Designing a nanobody against a Nitrospirota DUF488 domain protein

A tryptophan sits on a loop of this DUF488 domain-containing protein from Nitrospirota, in a site it shares with a helix-borne tyrosine and several basic residues. Nothing here is measured: every structure and every effect on binding comes from a model's predictions.

Target sequence: MRLITRSFDNIPPEDQGYTVYAISTTKPQRYRDVTILWLFVPTYDAQIEYNKTKDSNKLNERMITILKHRASAIEDWVKSNSNAKICLVCWENLASCHRKLVADAIREAGEKAGVSVIVDIG

Starting nanobody: QVQLVESGGGLVQAGGSLRLSCAASGRTFSESAMAWFRQAPGKEREFVAAVYPERFTDYADSVKGRFTISRDNAKNTVFLQMNSLKPEDTAVYYCAALVLVDTGDYYVLKEYWGQGTQVTVSS

Folding the sequences together gives this model.
Amino acid sequence: MRLITRSFDNIPPEDQGYTVYAISTTKPQRYRDVTILWLFVPTYDAQIEYNKTKDSNKLNERMITILKHRASAIEDWVKSNSNAKICLVCWENLASCHRKLVADAIREAGEKAGVSVIVDIG
Amino acid sequence: QVQLVESGGGLVQAGGSLRLSCAASGRTFSESAMAWFRQAPGKEREFVAAVYPERFTDYADSVKGRFTISRDNAKNTVFLQMNSLKPEDTAVYYCAALVLVDTGDYYVLKEYWGQGTQVTVSS
């Protein structure tokens, strides 16, 4: 598996063969066709808490717990995408660097599943 | 706009089973994340289970192995099968949806909630 993370401004060209998913709860209008990969989106209540407090440390703490609860599903997803090139996108300026947490969860799932995961966090 | 209607709540003895249903109307159900939350008296609303368009599921630790969430996209319905019920499962259970909506400049996930259904587990 080849995994990259990018902002919406840095999505790789289509001919590089990446399947692109959004992992944020919002996306620009121009990217209406980019699929949200819910496996890596914060839960509803975590997002509401962040919108009220703007506390990125609390959102990251919630996201760590969320990814732990999803560990089995992440492992299954990694097995199903073992030969894929995946680009995960969110906002460049998100206070919560949750794409780093997601990349770490995917790498850990790859180790447990015996899947090689090459990661480039952008 | 999305409307959610729960049903299937009631009184059940400890160790018993109950199946909740949530009928969704409005926008495309198959592209929405669906969830169950619950709220016991004097407590904050807590997450119970979720099912996503990719069909993976999430469970709170307190219900894992006892509760099963499922969805029927043809009927726009989400279910919660609750087995091995305990008195601490007593709560109002809410169906929830996260729906992608167009705000003009952005697509955002908007929340929709049902009115809730009471589940009471007697000892």
């Amino acid at each position: 598996m080849r995994l990259i993370t990018r902002s919406f401004d840095n999505i790789p060209p289509e001919d590089q063969g990446y399947t692109v998913y959004a992992i944020s709860t919002t996306k620009p209008q121009r990217y209406r066709d980019v699929t949200i990969l819910w496996l890596f989106v914060p839960t509803y209540d975590a997002q509401i808490e962040y919108n009220k407090t703007k506390d990125s440390n609390k959102l990251n703490e919630r996201m760590i717990t969320i990814l732990k609860h999803r560990a089995s599903a992440i492992e299954d997803w990694v097995k199903s995408n073992s030969n894929a090139k995946i680009c995960l996108v969110c906002w460049e300026n998100l206070a919560s660097c949750h794409r780093k947490l997601v990349a770490d969860a995917i790498r850990e799932a790859g180790e447990k599943a015996g899947v090689s995961v090459i990661v480039d966090i952008g | 706009q999305v409307q959610l209607v729960e049903s299937g709540g009631g009184l059940v003895q400890a160790g018993g089973s109950l199946r909740l249903s949530c009928a969704a109307s409005g926008r495309t159900f198959s592209e929405s994340a669906m969830a169950w939350f619950r709220q016991a008296p004097g407590k904050e609303r807590e997450f119970v289970a979720a099912v996503y368009p990719e069909r993976f599921t999430d469970y709170a630790d307190s219900v894992k192995g006892r509760f099963t969430i499922s969805r029927d996209n043809a009927k726009n319905t989400v279910f919660l099968q609750m087995n091995s019920l305990k008195p601490e499962d007593t709560a109002v259970y809410y169906c929830a949806a996260l729906v992608l909506v167009d705000t003009g400049d952005y697509y955002v996930l908007k929340e929709y909630w049902g009115q809730g259904t009471q589940v009471t587990v007697s000892s």

Residues are numbered sequentially along each chain, not by an antibody scheme. At the start, the binder's CDR2 loop lies against that tryptophan, Trp38, its framework and CDR3 meet the target's Tyr44, and CDR3 runs along the target loop from Thr25 to Arg32. Every replacement is made in the binder, on the best design so far, and is judged against that design.

Q: What happens with Met34Asn, Asp58Glu and Tyr107Phe?

A: The modelled interaction gets stronger, and all three are carried forward. In CDR2, the longer Glu58 keeps the salt bridge to the target's Arg70 and also reaches Thr43. Phe107 in CDR3 keeps the tyrosine's contacts with target Lys27, Gln29 and Arg32, while position 34 has no steady contact either way. No one replacement can be credited.

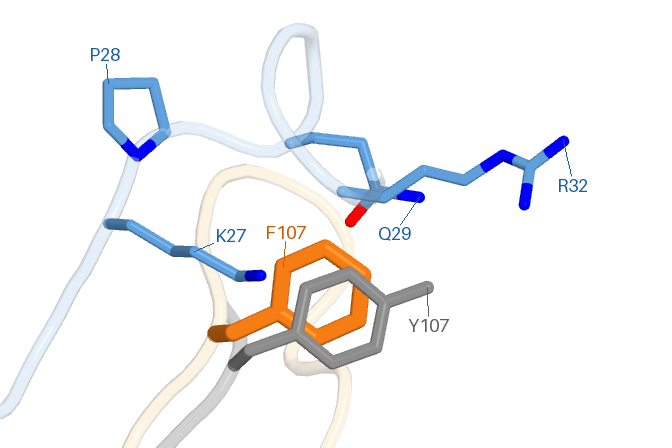
Tyr107Phe beside target Lys27, Gln29 and Arg32, with the old side chain gray, the new one orange and target residues blue. In every panel, a dashed line is a polar contact in that particular model; the text goes by what most predictions agree on, which may be fewer bonds.

Q: How do Tyr52Asn and Leu100Gln fare?

A: The modelled interaction gets much weaker. Asn52 in CDR2 trades a hydrogen bond to the target's Tyr44 backbone for one to the Trp38 backbone. In CDR3, Leu100 rests against target Ile36, which Gln100 only grazes. Lost nonpolar contact may be the cost, and both are dropped.

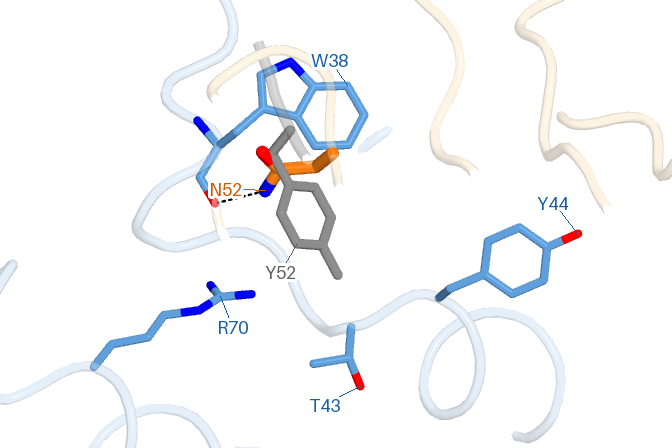
Tyr52Asn with target Trp38, Thr43, Tyr44 and Arg70.

Q: What about Tyr52Asn with Thr103Tyr?

A: Here the modelled interaction is far weaker, and the pair is discarded. Tyr52 touches the target's Trp38 and Tyr44, whereas Thr103 in CDR3 has no steady partner. The new complex cannot be placed reliably, so its contacts offer no explanation.

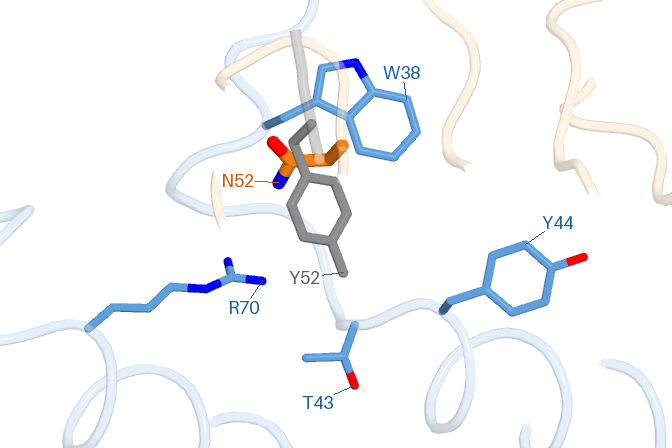
Tyr52Asn near target Trp38 and Tyr44.

Q: What follows from Leu98Gly and Leu100Ile in CDR3?

A: The modelled interaction weakens, so neither stays. Ile100 touches more of the target, adding Thr25 and Trp38 to Ile36. Gly98, however, offers only a backbone hydrogen bond to target Tyr44, where leucine lies against Tyr44 and Gln47. Removing that side chain plausibly leaves a gap.

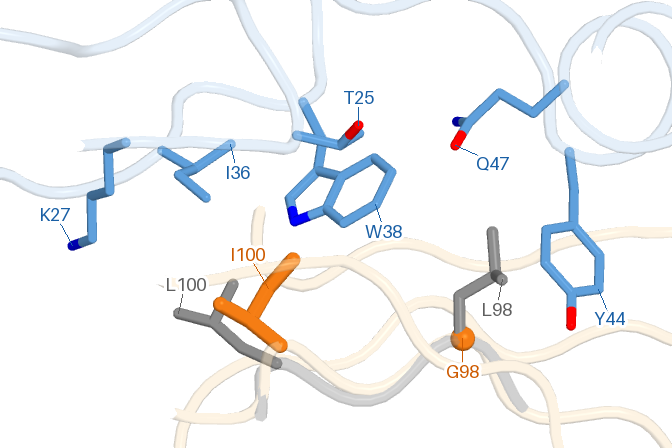
Leu98Gly and Leu100Ile among target Ile36, Trp38, Tyr44 and Gln47.

Q: Suppose Glu31Asp accompanies Tyr52Asn and Leu100Gln?

A: A weaker modelled interaction results, and the set is dropped. In CDR1, Asp31 loses glutamate's salt bridge to the target's Lys27, perhaps because it is shorter. Asn52 still touches target Trp38 but lacks the bond to Tyr44, and Gln100 again only brushes Ile36.

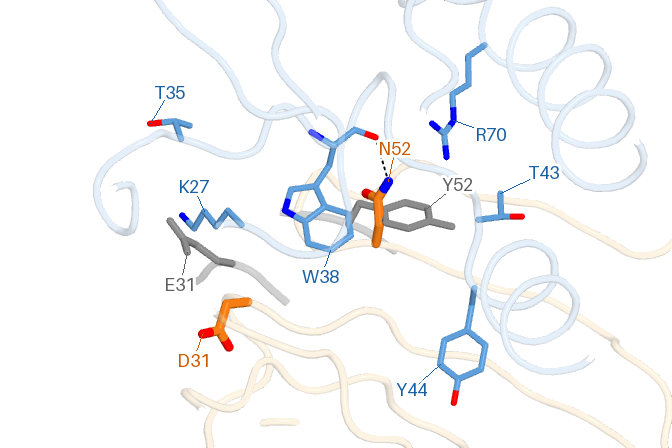
Glu31Asp and Tyr52Asn with target Lys27, Trp38 and Tyr44.

Q: What does Glu54Leu do in CDR2?

A: It weakens the modelled interaction, so Glu54 stays. Glutamate lies against the target's Leu37 and Trp38 and hydrogen-bonds to the Trp38 backbone. Leucine cannot make that side-chain bond and hardly reaches Leu37. Even beside nonpolar residues, an exposed backbone seems to call for a polar partner.

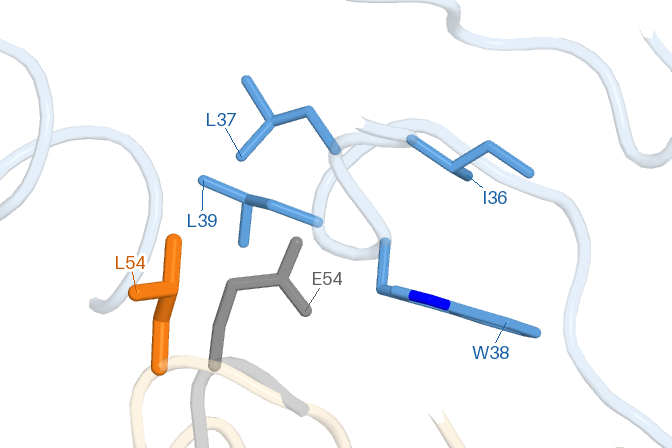
Glu54Leu beside target Leu37 and Trp38.

Q: How does Glu58Asn compare?

A: The modelled interaction is essentially unchanged, and Glu58 is retained. Asparagine gives up the salt bridge to target Arg70, but keeps touching Thr43 and hydrogen-bonds to Asp45. One polar contact apparently substitutes for another.

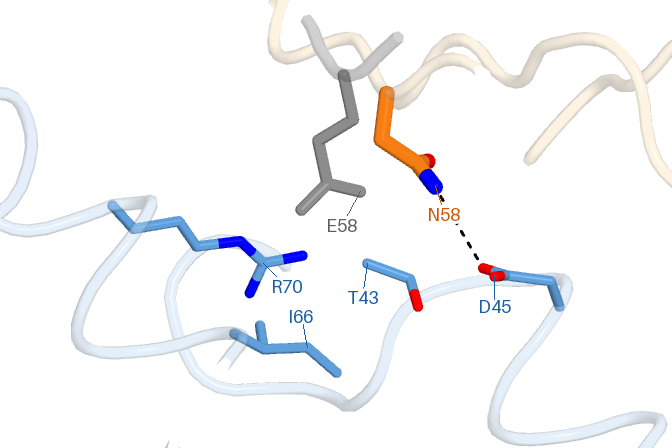
Glu58Asn with target Thr43, Asp45 and Arg70.

Q: What is the effect of Asp102Lys in CDR3?

A: The modelled interaction gets weaker, and Asp102 remains. Aspartate hydrogen-bonds to the target's Gln29, which lysine merely touches. A positive charge may also be unwelcome on a target loop that carries Lys27 and Arg32.

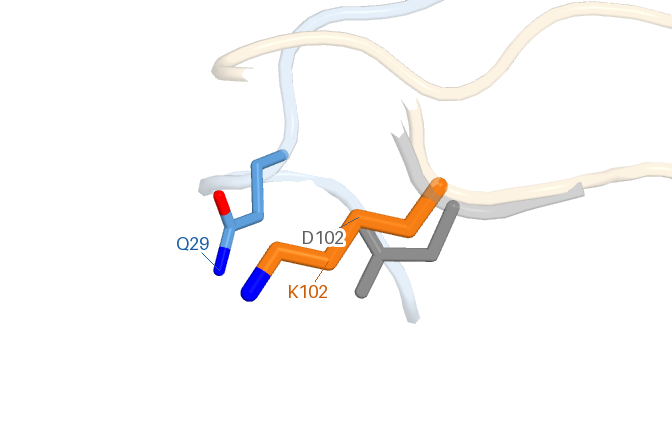
Asp102Lys next to target Gln29.

Q: What comes of Ala33Gln with Tyr52Asn?

A: This pair strengthens the modelled interaction and joins the best design so far. Gln33 in CDR1 touches the target's Trp38 and Tyr44, as alanine does, but with a larger side chain. Asn52 bonds to the Trp38 backbone instead of Tyr44's, and the binder's Glu58 swaps its Arg70 salt bridge for a hydrogen bond to Thr43. Every earlier design with Asn52 retains Ala33, so glutamine may fill room that tyrosine vacates, though neither replacement is tested alone.

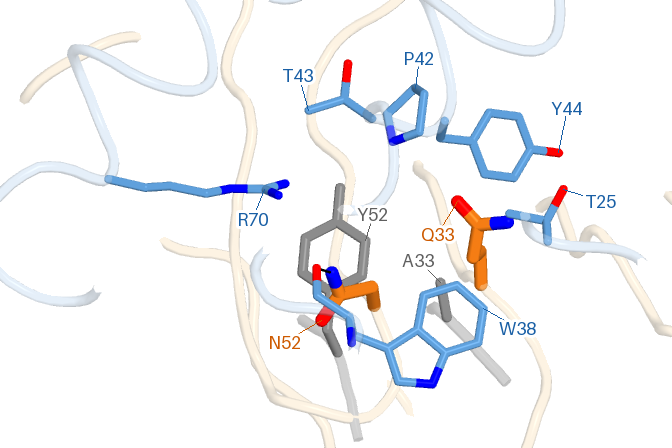
Ala33Gln and Tyr52Asn with target Trp38, Thr43 and Tyr44.

Q: And Glu111Arg, in CDR3?

A: The modelled interaction becomes much weaker, so Glu111 is kept. Glutamate accepts a hydrogen bond from the target's Tyr44, whereas arginine only leans on Ile48. The tyrosine hydroxyl appears to need an acceptor here, which arginine's side chain does not supply.

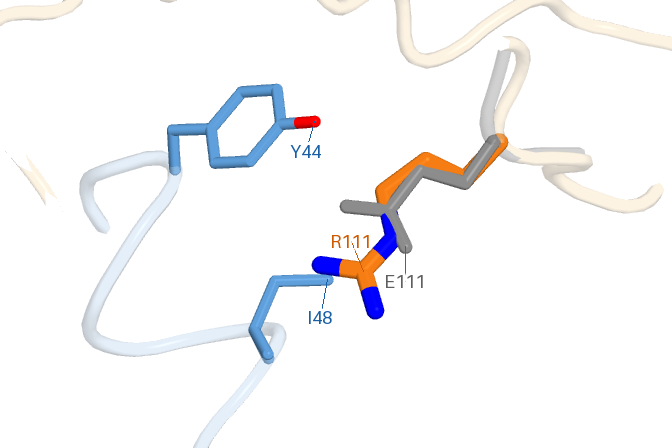
Glu111Arg with target Tyr44 and Ile48.

Q: Where do Pro53Trp, Ala97Ser and Leu100Ser lead?

A: They lead to a weaker modelled interaction and are set aside. Trp53 in CDR2 adds target Ile36 to proline's contact with Trp38, and Ser97 in CDR3 gains a backbone hydrogen bond to Tyr44. But Ser100 loses leucine's contact with target Thr26, and the binder's Asn52 loses its bond to Trp38. These losses may outweigh the gains.

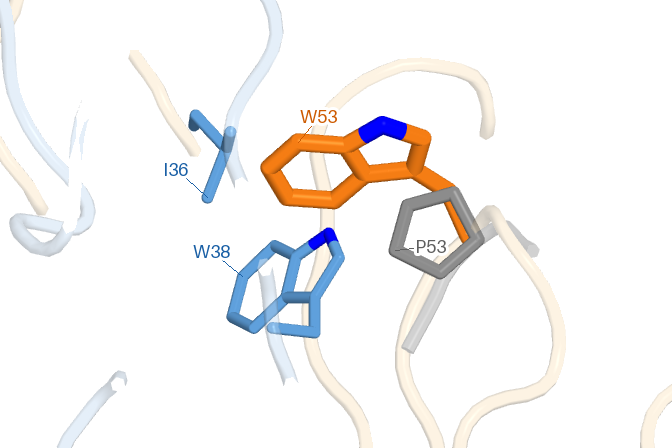
Pro53Trp beside target Ile36 and Trp38, with the old binder laid onto the new pose.

Q: How does the design respond to Asn52Met, Glu54Leu and Phe107Tyr?

A: Its modelled interaction gets weaker, and none is adopted. Tyr107 adds a hydrogen bond to the target's Gln29. Met52 reaches target Thr43 but loses the bond to the Trp38 backbone, while Leu54 leaves Trp38 altogether. Replacing both polar CDR2 residues is a likely cost, in keeping with Glu54Leu alone.

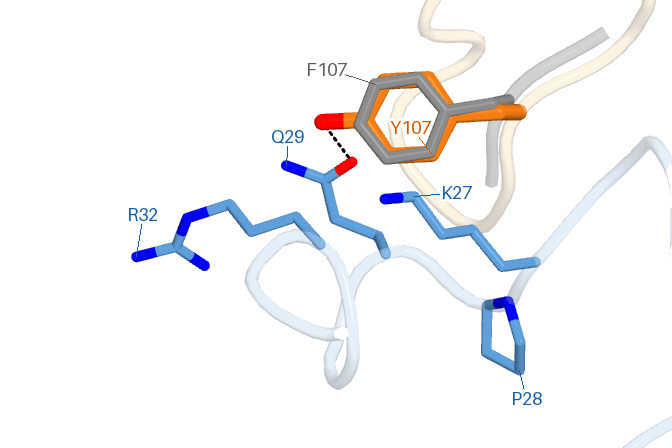
Phe107Tyr with target Lys27, Gln29 and Arg32.

Q: What does Leu100Gln do on its own?

A: The modelled interaction grows stronger, and Gln100 is carried forward. It keeps leucine's contact with target Thr26, and its amide adds hydrogen bonds to the Lys27 backbone and to Arg32. In the earlier designs, which lack Gln33, this glutamine barely meets the target. Its value seems to depend on how the surrounding binder positions it.

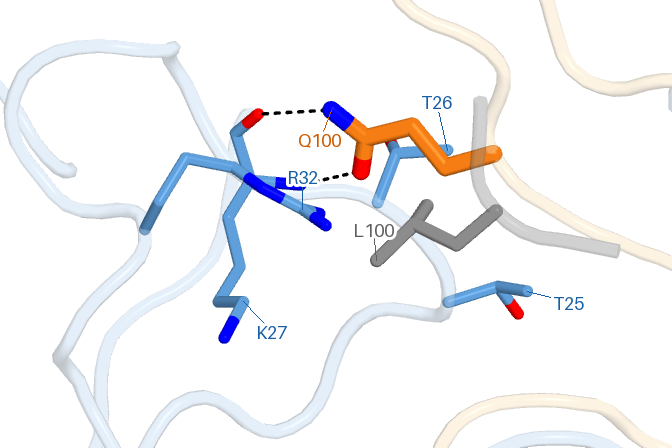
Leu100Gln with target Thr26, Lys27 and Arg32.

Q: What happens with Phe56Leu, Glu58Pro and Leu109Ile?

A: The modelled interaction weakens sharply, and all are rejected. In CDR2, Phe56 spans the target's Trp38, Leu39, Arg70 and Ala73, while leucine reaches only Trp38. Pro58 forfeits hydrogen bonds to target Thr43 and the Asp45 backbone, plus a salt bridge to Arg62. Ile109 in CDR3 loses target Gln47. Any of these could contribute.

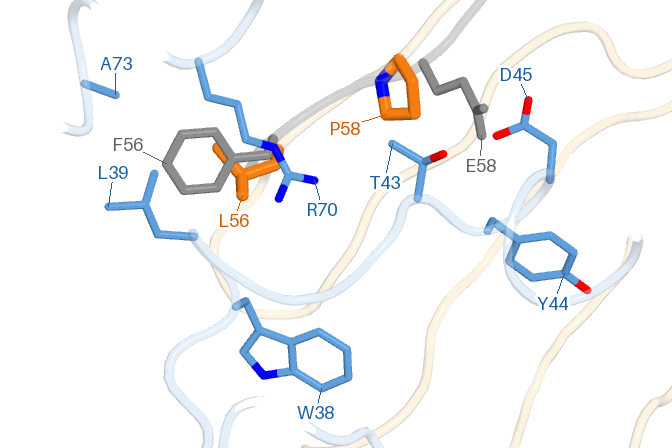
Phe56Leu and Glu58Pro with target Trp38, Thr43, Asp45 and Arg70.

Q: How do Ser30Val and Gln33Phe fare in CDR1?

A: The modelled interaction is much weaker, so both are dropped. Ser30 only skims target Trp38, and valine has no steady contact. Phe33 adds target Thr25 and Thr43 but loses glutamine's hydrogen bond to the Tyr44 backbone. The ring may be too bulky, or too nonpolar, for this spot.

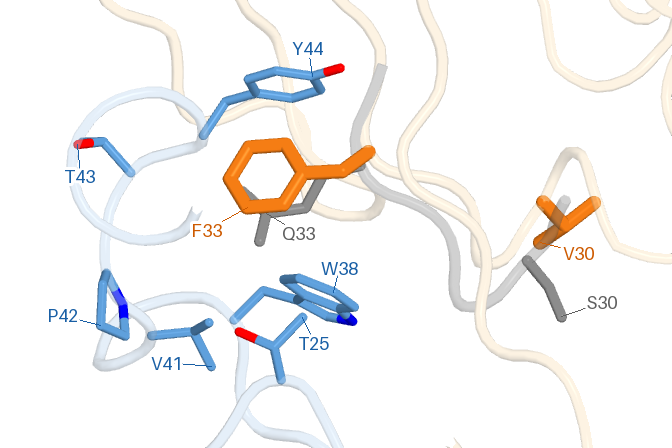
Ser30Val and Gln33Phe near target Thr25, Trp38, Thr43 and Tyr44.

Q: What follows from Glu54Leu with Leu98Phe?

A: A far weaker modelled interaction follows, and neither is kept. Leu54 loses glutamate's contact with target Trp38 and its bond to the Leu39 backbone. Phe98 retains target Tyr44 and Ile48 but not Gln47. The whole binder shifts, and its Ala35 and Phe37 come off Tyr44, perhaps because the larger ring crowds that region.

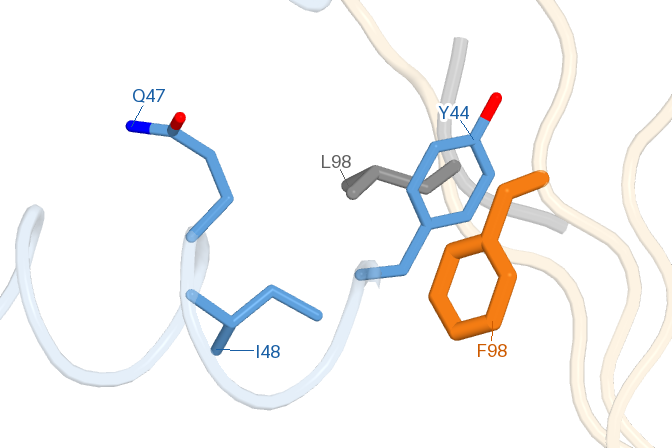
Leu98Phe with target Tyr44, Gln47 and Ile48.

The best design overall carries Ala33Gln, Met34Asn, Tyr52Asn, Asp58Glu, Leu100Gln and Tyr107Phe. Its interface is confidently predicted, and its modelled interaction is much stronger than at the start.

Its sequence: QVQLVESGGGLVQAGGSLRLSCAASGRTFSESQNAWFRQAPGKEREFVAAVNPERFTEYADSVKGRFTISRDNAKNTVFLQMNSLKPEDTAVYYCAALVQVDTGDYFVLKEYWGQGTQVTVSS

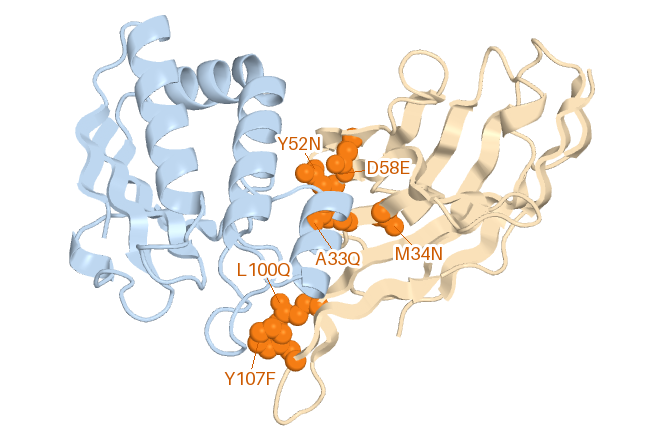
The whole final complex, with the target pale blue, the binder pale orange and side chains that differ from the start as orange spheres.

The predictions favor a binder that covers the target's Trp38 and Tyr44 while hydrogen-bonding to the backbone around them. At Trp38, the binder uses Pro53 and aromatic Phe56 for contact, with polar Asn52 and Glu54 for the backbone. Asn52 is favored only in the company of Gln33, which touches both target rings. At Tyr44, the predictions favor a medium-sized nonpolar residue at binder position 98 and an acceptor such as glutamate at 111.

The target's basic loop around Lys27 and Arg32 suits the binder's acidic Glu31 and Asp102 and a well-placed Gln100, while binder position 58 accepts either glutamate or asparagine. The clearest things to avoid are leucine at binder position 54 and a positive charge at 102 or 111. Less certainly, since they come with other replacements, the predictions also disfavor phenylalanine at 33 or 98, glycine at 98, leucine at 56 and proline at 58.